The target is an archaeal winged helix-turn-helix transcriptional regulator: MSGKMLSGTLKELELIERHLMMLKAIKANQPVGIIRLSELTGIPQHKVRYSLRLLERDGLIMATQDGAKITDRYGDFTRELAESLDKAISVAEGIRDRASKE

The starting binder is a nanobody, numbered sequentially along its chain: QVQLQESGGGLVQPGGSLRLSCAASGFTLSKRHSYWVRQAPEKGLEWVSTIGRFGYFIYYKDSVKGRFTVSRDNAKNTLYLQMNSLKPEDAAQYYCATSEGITILRLHYRGQGTQVTVSS

In silico complex, binder last:
């Protein structure tokens, strides 16, 4: 509710969450196309298409004749993301503590 | 005790407007992604609109874009769907939903729904 401060950071976190949602929907339903992904995620088809292009560029999915599929890179990605988030959480905790001490 | 309760449905003429409400209790609505979904008779559940937990991503199914507006009042812990220019094909039972998971097929919470009827 008072999320005005750090709004850029919160927006980026919501974007990361959207990409994870897309990847997990693909993993659970592969091979899966844009129309079904849109229904599964509540994301419009044109944004699903854009997201798939980014995920394919990054090697996380591959397009097949029957739809999108997860690559072997997925496990490394989720592990790497968790490690990066742990670092961010540690820094954010330090900032919070310093802010509350005057 | 987690609960979602939809209201505001009714009978309208084509071109009419309705505002649906979804009151949440037992949890904070703005800490979750929220959705409006609908179900017409003998049809599956259809996604209508999304509002992200922080409100930066707001989406609509193409067939309702420009006519429907989703919003959230965090002080009242309530989700809304303003529906304008209603068409007979919009007639359905409308549900609000939230997700602990990643897809709307794994929605943990939804209410009993509210009926929208569009007479022609």
């Amino acid at each position: 509710m008072s999320g005005k401060m750090l709004s850029g950071t919160l927006k980026e976190l919501e974007l990361i969450e959207r990409h994870l949602m897309m990847l997990k929907a693909i993993k659970a339903n592969q091979p899966v196309g844009i129309i079904r992904l849109s229904e599964l995620t509540g994301i419009p088809q044109h944004k699903v298409r854009y997201s798939l292009r980014l995920l394919e560029r990054d090697g996380l999915i591959m397009a097949t004749q029957d739809g999108a599929k997860i690559t072997d890179r997925y496990g490394d990605f989720t592990r790497e993301l968790a490690e990066s988030l742990d670092k961010a959480i540690s820094v954010a905790e330090g900032i919070r503590d310093r802010a509350s001490k005057e | 005790q987690v609960q979602l309760q939809e209201s505001g449905g009714g009978l309208v003429q084509p071109g009419g407007s309705l505002r649906l409400s979804c009151a949440a209790s037992g949890f904070t609505l703005s800490k979750r992604h929220s959705y409006w979904v609908r179900q017409a008779p003998e049809k599956g559940l259809e996604w209508v609109s999304t509002i992200g937990r922080f409100g930066y991503f707001i989406y609509y199914k193409d067939s309702v874009k420009g006519r429907f507006t989703v919003s959230r009042d965090n002080a009242k812990n309530t989700l809304y769907l303003q529906m304008n220019s209603l068409k007979p094909e919009d007639a359905a039972q409308y549900y609000c939903a939230t997700s602990e998971g990643i897809t709307i097929l794994r929605l943990h919470y939804r209410g009993q729904g509210t009926q929208v009827t569009v007479s022609s």

Nothing here is measured in a binding experiment; all structures and effects come from a structure prediction model.

With the starting nanobody as the reference, what does His33→Tyr/Tyr59→Leu do?

Result: The predicted effect is strongly negative. In the reference, His33 in CDR1 hydrogen-bonds to target Glu17, while Tyr59 in CDR2 hydrogen-bonds to target Arg18 and lies against its Ile43, Pro44 and Lys47. The new design cannot be placed reliably on the target. Leucine lacks tyrosine's ring and hydroxyl, a plausible cost, but either substitution could be responsible.

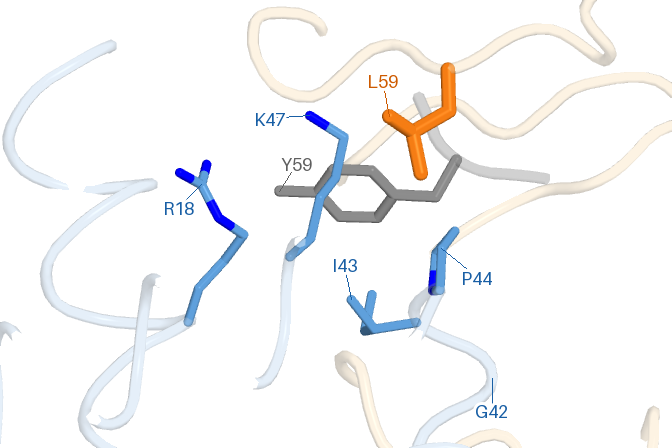
Tyr59→Leu near target Arg18, Ile43, Pro44 and Lys47, with the old side chain gray, the new one orange and target residues blue. In every panel, a dashed line is a polar contact in that particular model; some don't hold up in repeat predictions, and the text doesn't count them.

How does the binder fare with Arg53→His/Ile104→Arg?

Result: It scores far below the reference. Arg53 in CDR2 normally forms a salt bridge with target Glu17, and Ile104 in CDR3 rests on target Leu40. No dependable complex emerges for this design. Both substitutions look chemically unfavorable: histidine is shorter than arginine and mostly uncharged, and Arg104 brings a charge to a hydrophobic contact.

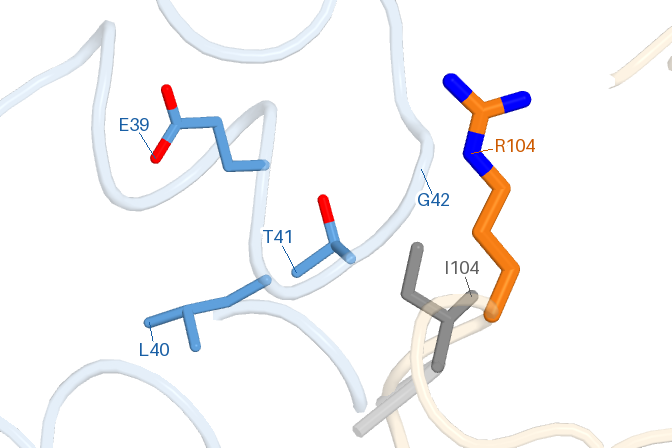
Ile104→Arg beside target Glu39, Leu40, Thr41 and Gly42.

What follows from Phe54→Gln/Leu105→Ile?

Result: The pair is predicted to be very harmful. Phe54 in the reference's CDR2 covers target Leu10 and Glu14, and Leu105 in CDR3 touches target Leu40. The new binding position is too uncertain to yield contacts. Polar glutamine may be a poor partner for target Leu10, though the altered branching at binder position 105 could also matter.

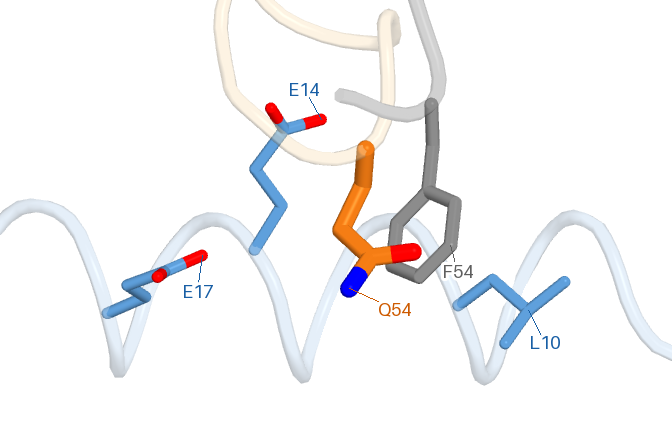
Phe54→Gln with target Leu10, Glu14 and Glu17.

What is the effect of Phe54→Arg/Gly55→Ile?

Result: This design falls far below the reference, and the model finds no convincing way to dock it. A charged side chain replaces the ring next to target Leu10. Binder Gly55 only grazes target Glu14, but glycine allows backbone shapes that isoleucine resists, so the CDR2 loop itself may be disturbed.

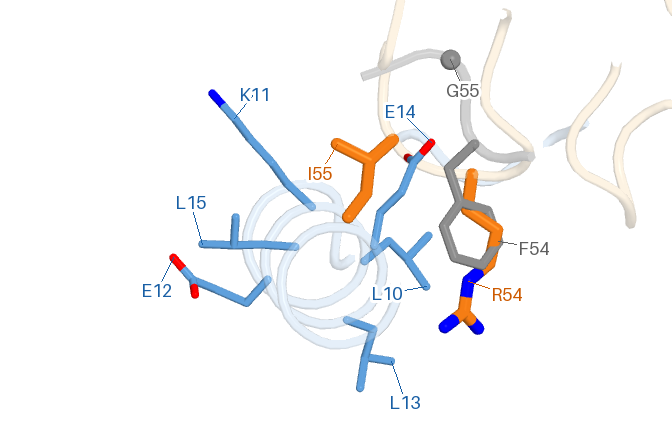
Phe54→Arg/Gly55→Ile laid onto the reference pose, beside target residues Leu10 through Leu15.

What happens with Arg53→Leu/Phe54→Thr?

Result: The combination is predicted to be severely deleterious. Leucine cannot reproduce the salt bridge from Arg53 to target Glu17, and threonine offers target Leu10 much less nonpolar surface than phenylalanine. These explanations rest on chemistry alone, because the modelled complex is unreliable.

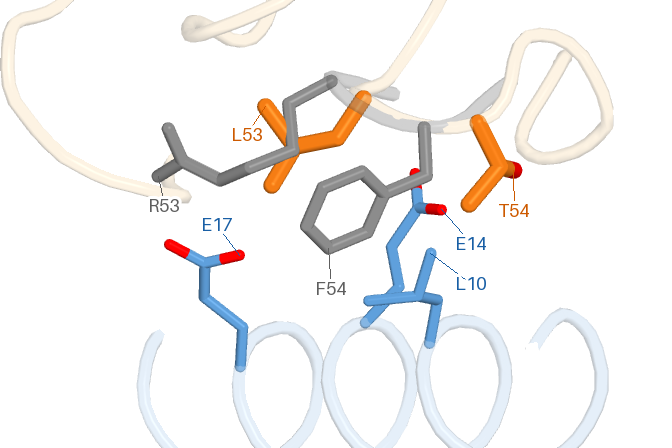
Arg53→Leu/Phe54→Thr superimposed on the reference pose, with target Leu10, Glu14 and Glu17.

How does Phe57→Leu/Leu105→Arg compare with the reference?

Result: It is predicted to be neutral, and the reference stays. Leu57 in CDR2 keeps phenylalanine's contacts with target Glu14 and Leu15, adds a backbone hydrogen bond to that glutamate and reaches target Arg18. Arg105 still lies on target Leu40, now joined by binder Thr103, but comes close to the positive charge of target Arg36. The added contacts and the repulsion may offset each other.

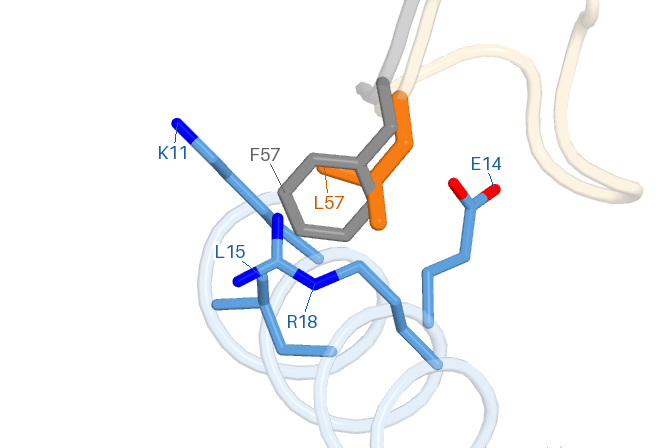
Phe57→Leu among target Lys11, Glu14, Leu15 and Arg18.

What does Arg53→Leu/Ile102→Gly do?

Result: The predicted effect is negative. Leu53 still touches target Glu17, but the salt bridge is gone, as is the backbone hydrogen bond to target Glu14. In CDR3, Ile102 leans on target Lys24, whereas glycine only brushes the surface nearby. Binder His33 gains contact with target Met21, while binder Trp47 and Ile104 lose target Ile43 and Leu40, respectively. The missing charge pair is a likely cost, although it is not tested alone.

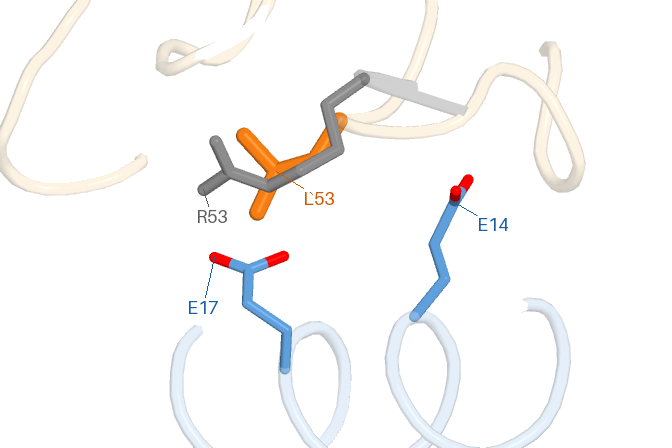
Arg53→Leu facing target Glu14 and Glu17.

Where does Thr50→Ile/Ile102→Ala leave the binder?

Result: It scores far below the reference, with no trustworthy placement on the target. Thr50 in CDR2 normally hydrogen-bonds to the backbone of target Gly42, which the bulkier, nonpolar isoleucine side chain cannot do. Alanine also shortens the side chain that reaches target Lys24, so the loss cannot be assigned to either substitution alone.

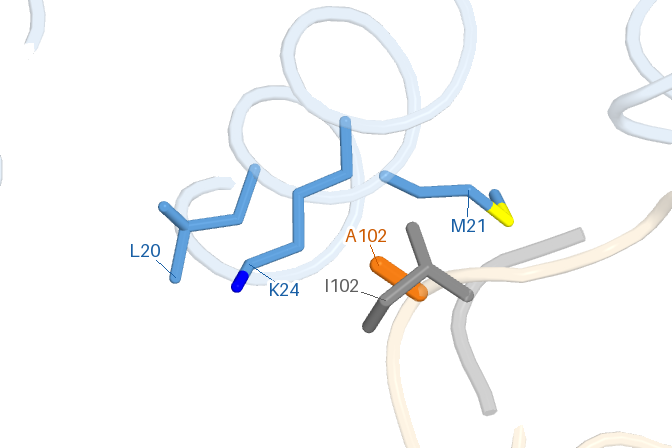
Ile102→Ala laid onto the reference pose, near target Leu20, Met21 and Lys24.

What comes of Gly52→Ser/Leu105→Ala?

Result: The pair is predicted to be beneficial, and this design becomes the reference. Where Gly52 in CDR2 hardly meets target Glu14, serine hydrogen-bonds to it; a small hydroxyl is a natural partner for a nearby carboxylate. Ala105 keeps the contact with target Leu40 despite its size. Framework Trp47 gains packing against target Glu39, and Arg53 gives up its backbone bond to target Glu14. The serine bond plausibly contributes, though alanine may share the credit.

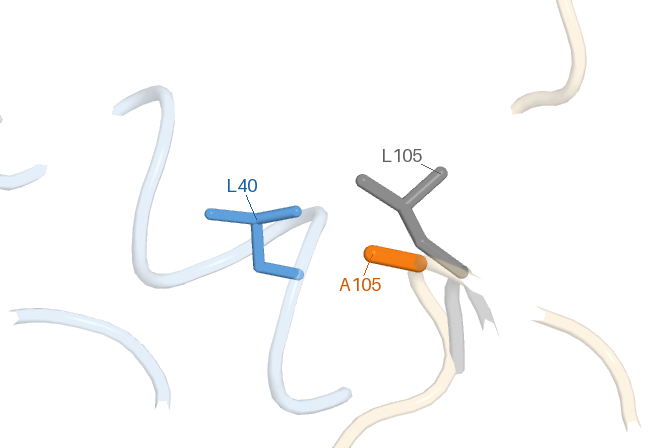
Leu105→Ala next to target Leu40.

What is the effect of Tyr35→Gln/Arg53→Gly?

Result: These substitutions are predicted to be very harmful. Gly53 makes a backbone hydrogen bond to target Glu14 but has no side chain to pair with target Glu17. Position 35 in CDR1 is marginal to the interface both before and after, while binder Trp47 loses its hold on target Glu39 and Ile43. Histidine, leucine and glycine at position 53 all appear in poorer designs, which suggests that the salt bridge matters.

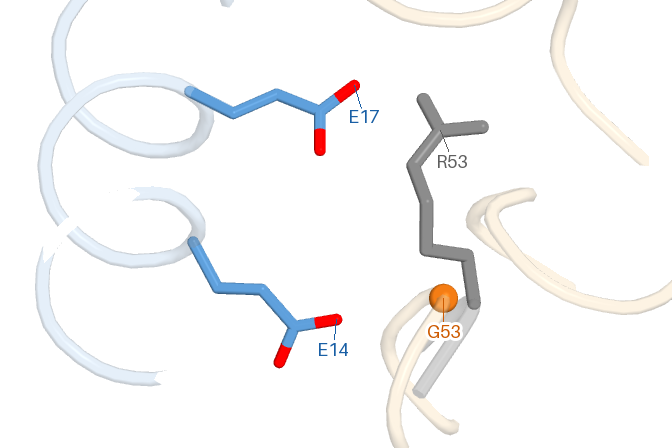
Arg53→Gly with target Glu14 and Glu17.

How does the binder fare with His33→Trp/Phe54→Leu?

Result: It scores above the reference, and both substitutions are carried forward. Trp33 preserves histidine's hydrogen bond and packing with target Glu17, and its larger ring system extends to target Arg18 and Met21. Leu54 retains phenylalanine's contacts with target Leu10 and Glu14. Set beside the glutamine, arginine and threonine designs, this suggests that position 54 needs to be hydrophobic but need not be aromatic. Elsewhere, Arg53 recovers its backbone bond to target Glu14 and Tyr59 gains packing against target Arg18, while Trp47 lets go of target Glu39 and Ile43.

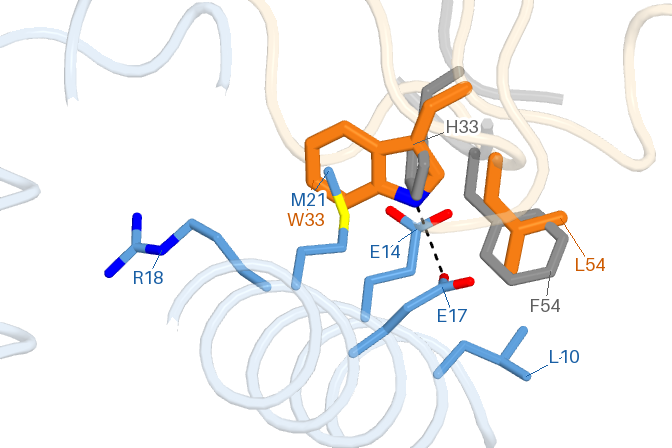
His33→Trp/Phe54→Leu along target Leu10, Glu14, Glu17, Arg18 and Met21.

What happens with Phe57→Leu/Thr103→Leu?

Result: The predicted effect is positive, making this design the new reference. Leu57 sits against target Lys11, Glu14 and Leu15, just as phenylalanine does. In CDR3, Thr103 touches target Leu40, whereas Leu103 meets target Ala25, whose methyl group suits a nonpolar partner. That shift may explain the gain, but the earlier, neutral design with Leu57 differs at other positions and cannot settle the question.

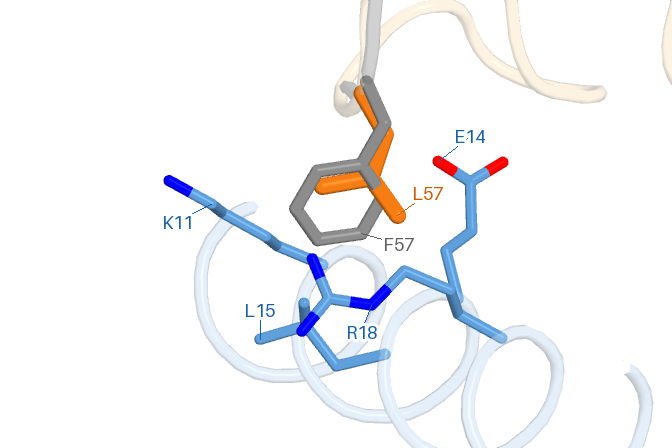
Phe57→Leu beside target Lys11, Glu14, Leu15 and Arg18.

What does Thr50→Lys/Gly55→Val do?

Result: The pair is predicted to be strongly deleterious. Threonine's hydrogen bond to the backbone of target Gly42 gives way to one from lysine to the backbone of target Thr41, with lysine resting against that glycine. Val55, like Gly55, only skims target Glu14, and binder Trp33 loses contact with target Arg18. Lysine may be too long for this spot, or valine may strain CDR2; both readings fit the earlier designs with isoleucine at these positions.

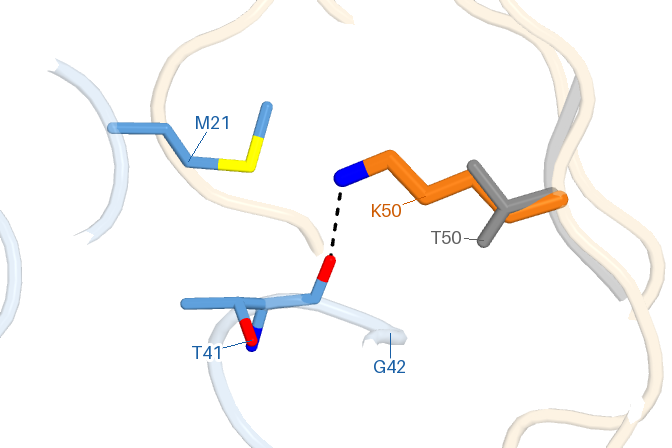
Thr50→Lys near target Met21, Thr41 and Gly42.

What follows from Ile102→Gly/Leu103→Ile?

Result: The change is predicted to be harmless, but it brings no gain and is not kept. Gly102 gives up isoleucine's packing against target Met21 and Lys24, and Ile103 has only glancing contact with target Ala25 and Leu40. The contacts do not explain why this costs so little, and the outcome cautions against crediting too much to the Leu103 contact.

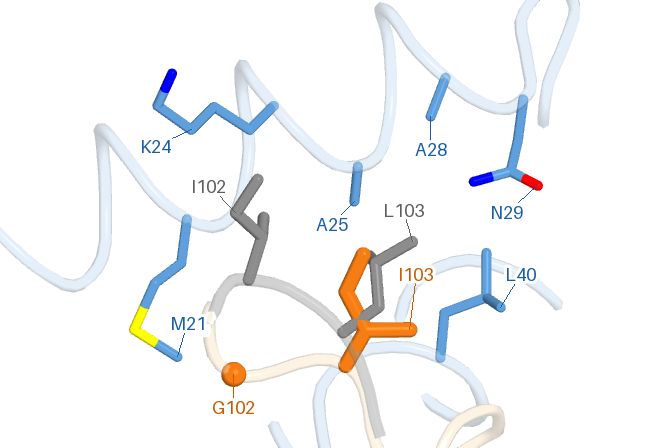
Ile102→Gly/Leu103→Ile with target Met21, Lys24, Ala25 and Leu40.

How does Tyr56→Trp/Leu57→Ala compare with the reference?

Result: It scores far below. Trp56 keeps tyrosine's contacts with target Ser7, Lys11 and Glu14 but misses target Leu10. Ala57 loses target Lys11 and Leu15 and scarcely reaches Glu14 between them. The backbone bond from Arg53 to target Glu14 also disappears, along with the packing of Tyr59 against target Arg18. CDR2 seems to need close, continuous packing along this helix, though the two substitutions cannot be weighed separately.

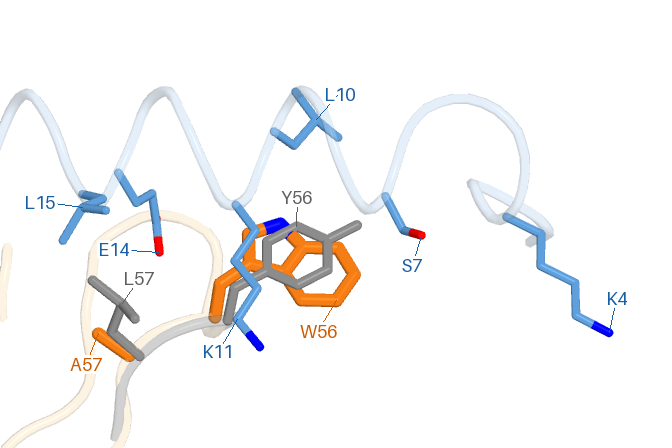
Tyr56→Trp/Leu57→Ala against target Ser7, Leu10, Lys11, Glu14 and Leu15.

What comes of Ile102→Gly/Ile104→Leu?

Result: This design is predicted to be neutral, so the reference is unchanged. Gly102 again sheds the packing against target Met21 and Lys24, suggesting that it is dispensable here. Leu104 preserves the backbone-to-backbone hydrogen bond with target Leu40, while its packing moves from target Leu40 and Thr41 to Thr41 and Gly42. Binder Leu57 also picks up target Arg18.

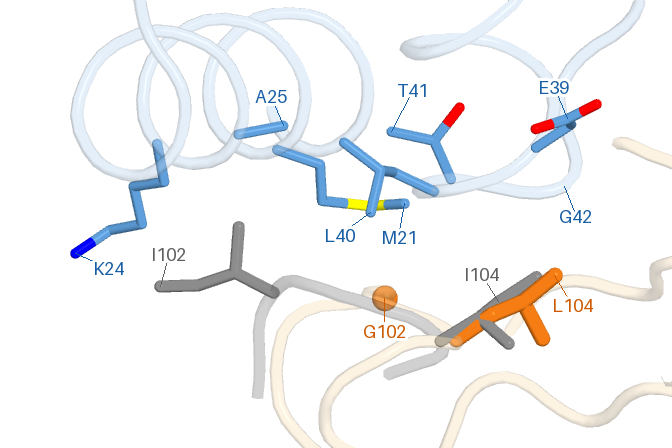
Ile102→Gly/Ile104→Leu near target Met21, Lys24, Leu40, Thr41 and Gly42.

What is the effect of Ser52→Lys/Ile102→Leu?

Result: The predicted effect is strongly negative, and the binder's position becomes uncertain. In the reference, Ser52 hydrogen-bonds to target Glu14 and Ile102 contacts target Met21 and Lys24. Lysine complements glutamate in charge, but may not fit a site that accommodates glycine or serine. Leucine at position 102 is the milder change, although its role cannot be excluded.

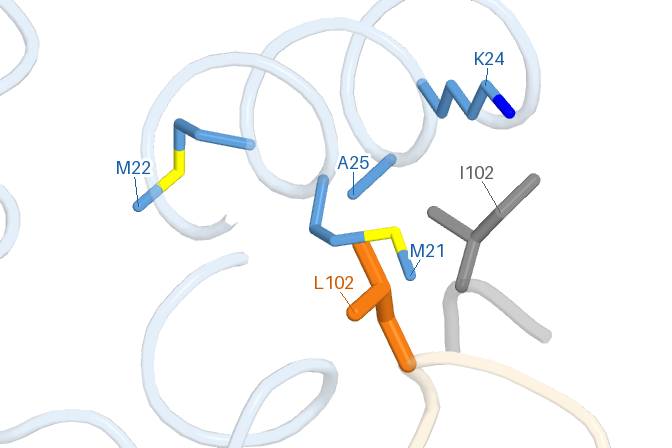
Ile102→Leu beside target Met21, Met22, Lys24 and Ala25.

The best design overall carries His33→Trp/Gly52→Ser/Phe54→Leu/Phe57→Leu/Thr103→Leu/Leu105→Ala. It scores far above the starting nanobody, and its interface is predicted with confidence.

Its sequence is: QVQLQESGGGLVQPGGSLRLSCAASGFTLSKRWSYWVRQAPEKGLEWVSTISRLGYLIYYKDSVKGRFTVSRDNAKNTLYLQMNSLKPEDAAQYYCATSEGILIARLHYRGQGTQVTVSS

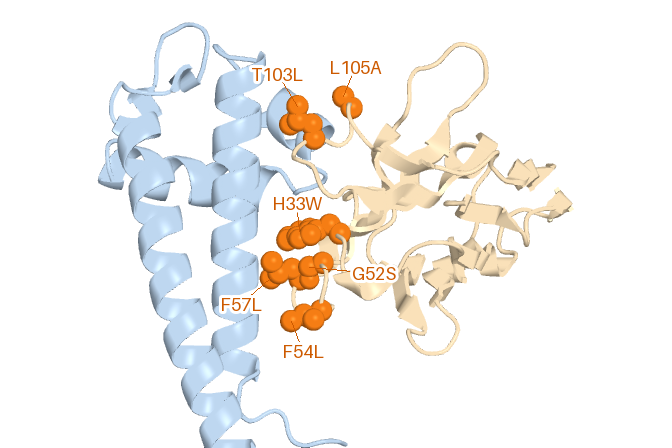
The whole final complex, with the target pale blue, the binder pale orange and side chains that differ from the start as orange spheres.

The predictions favor a binder whose CDR2 and position 33 grip the target helix running from Ser7 through Met21. The target's glutamates take polar partners: its Glu14 bonds to binder Ser52 and the CDR2 backbone, and its Glu17 to binder Arg53 and Trp33. This points to a small hydrogen-bond donor at 52, a long positive side chain at 53 and a broad ring that can donate a hydrogen bond at 33. Around them, the favored designs keep Tyr56 and have leucine or phenylalanine at 54 and 57, near target Leu10 and Leu15. Binder Tyr59 links target Arg18 to the loop from Gly42 to Pro44, which binder Trp47 and Thr50 also hold.

CDR3 appears more forgiving. Isoleucine or leucine at 104 maintains the backbone bond to target Leu40, alanine suffices at 105, and Ile102 and Leu103 provide packing that can be reduced at little predicted cost.

Because every substitution is tested in a pair, the cautions are inferences. The predictions disfavor removing Arg53, placing polar or charged residues at 54, and crowding 50, 52 or 55 with bulky side chains. They also argue against shrinking 57 to alanine, giving up the ring and hydroxyl of Tyr59, or putting a positive charge at 104.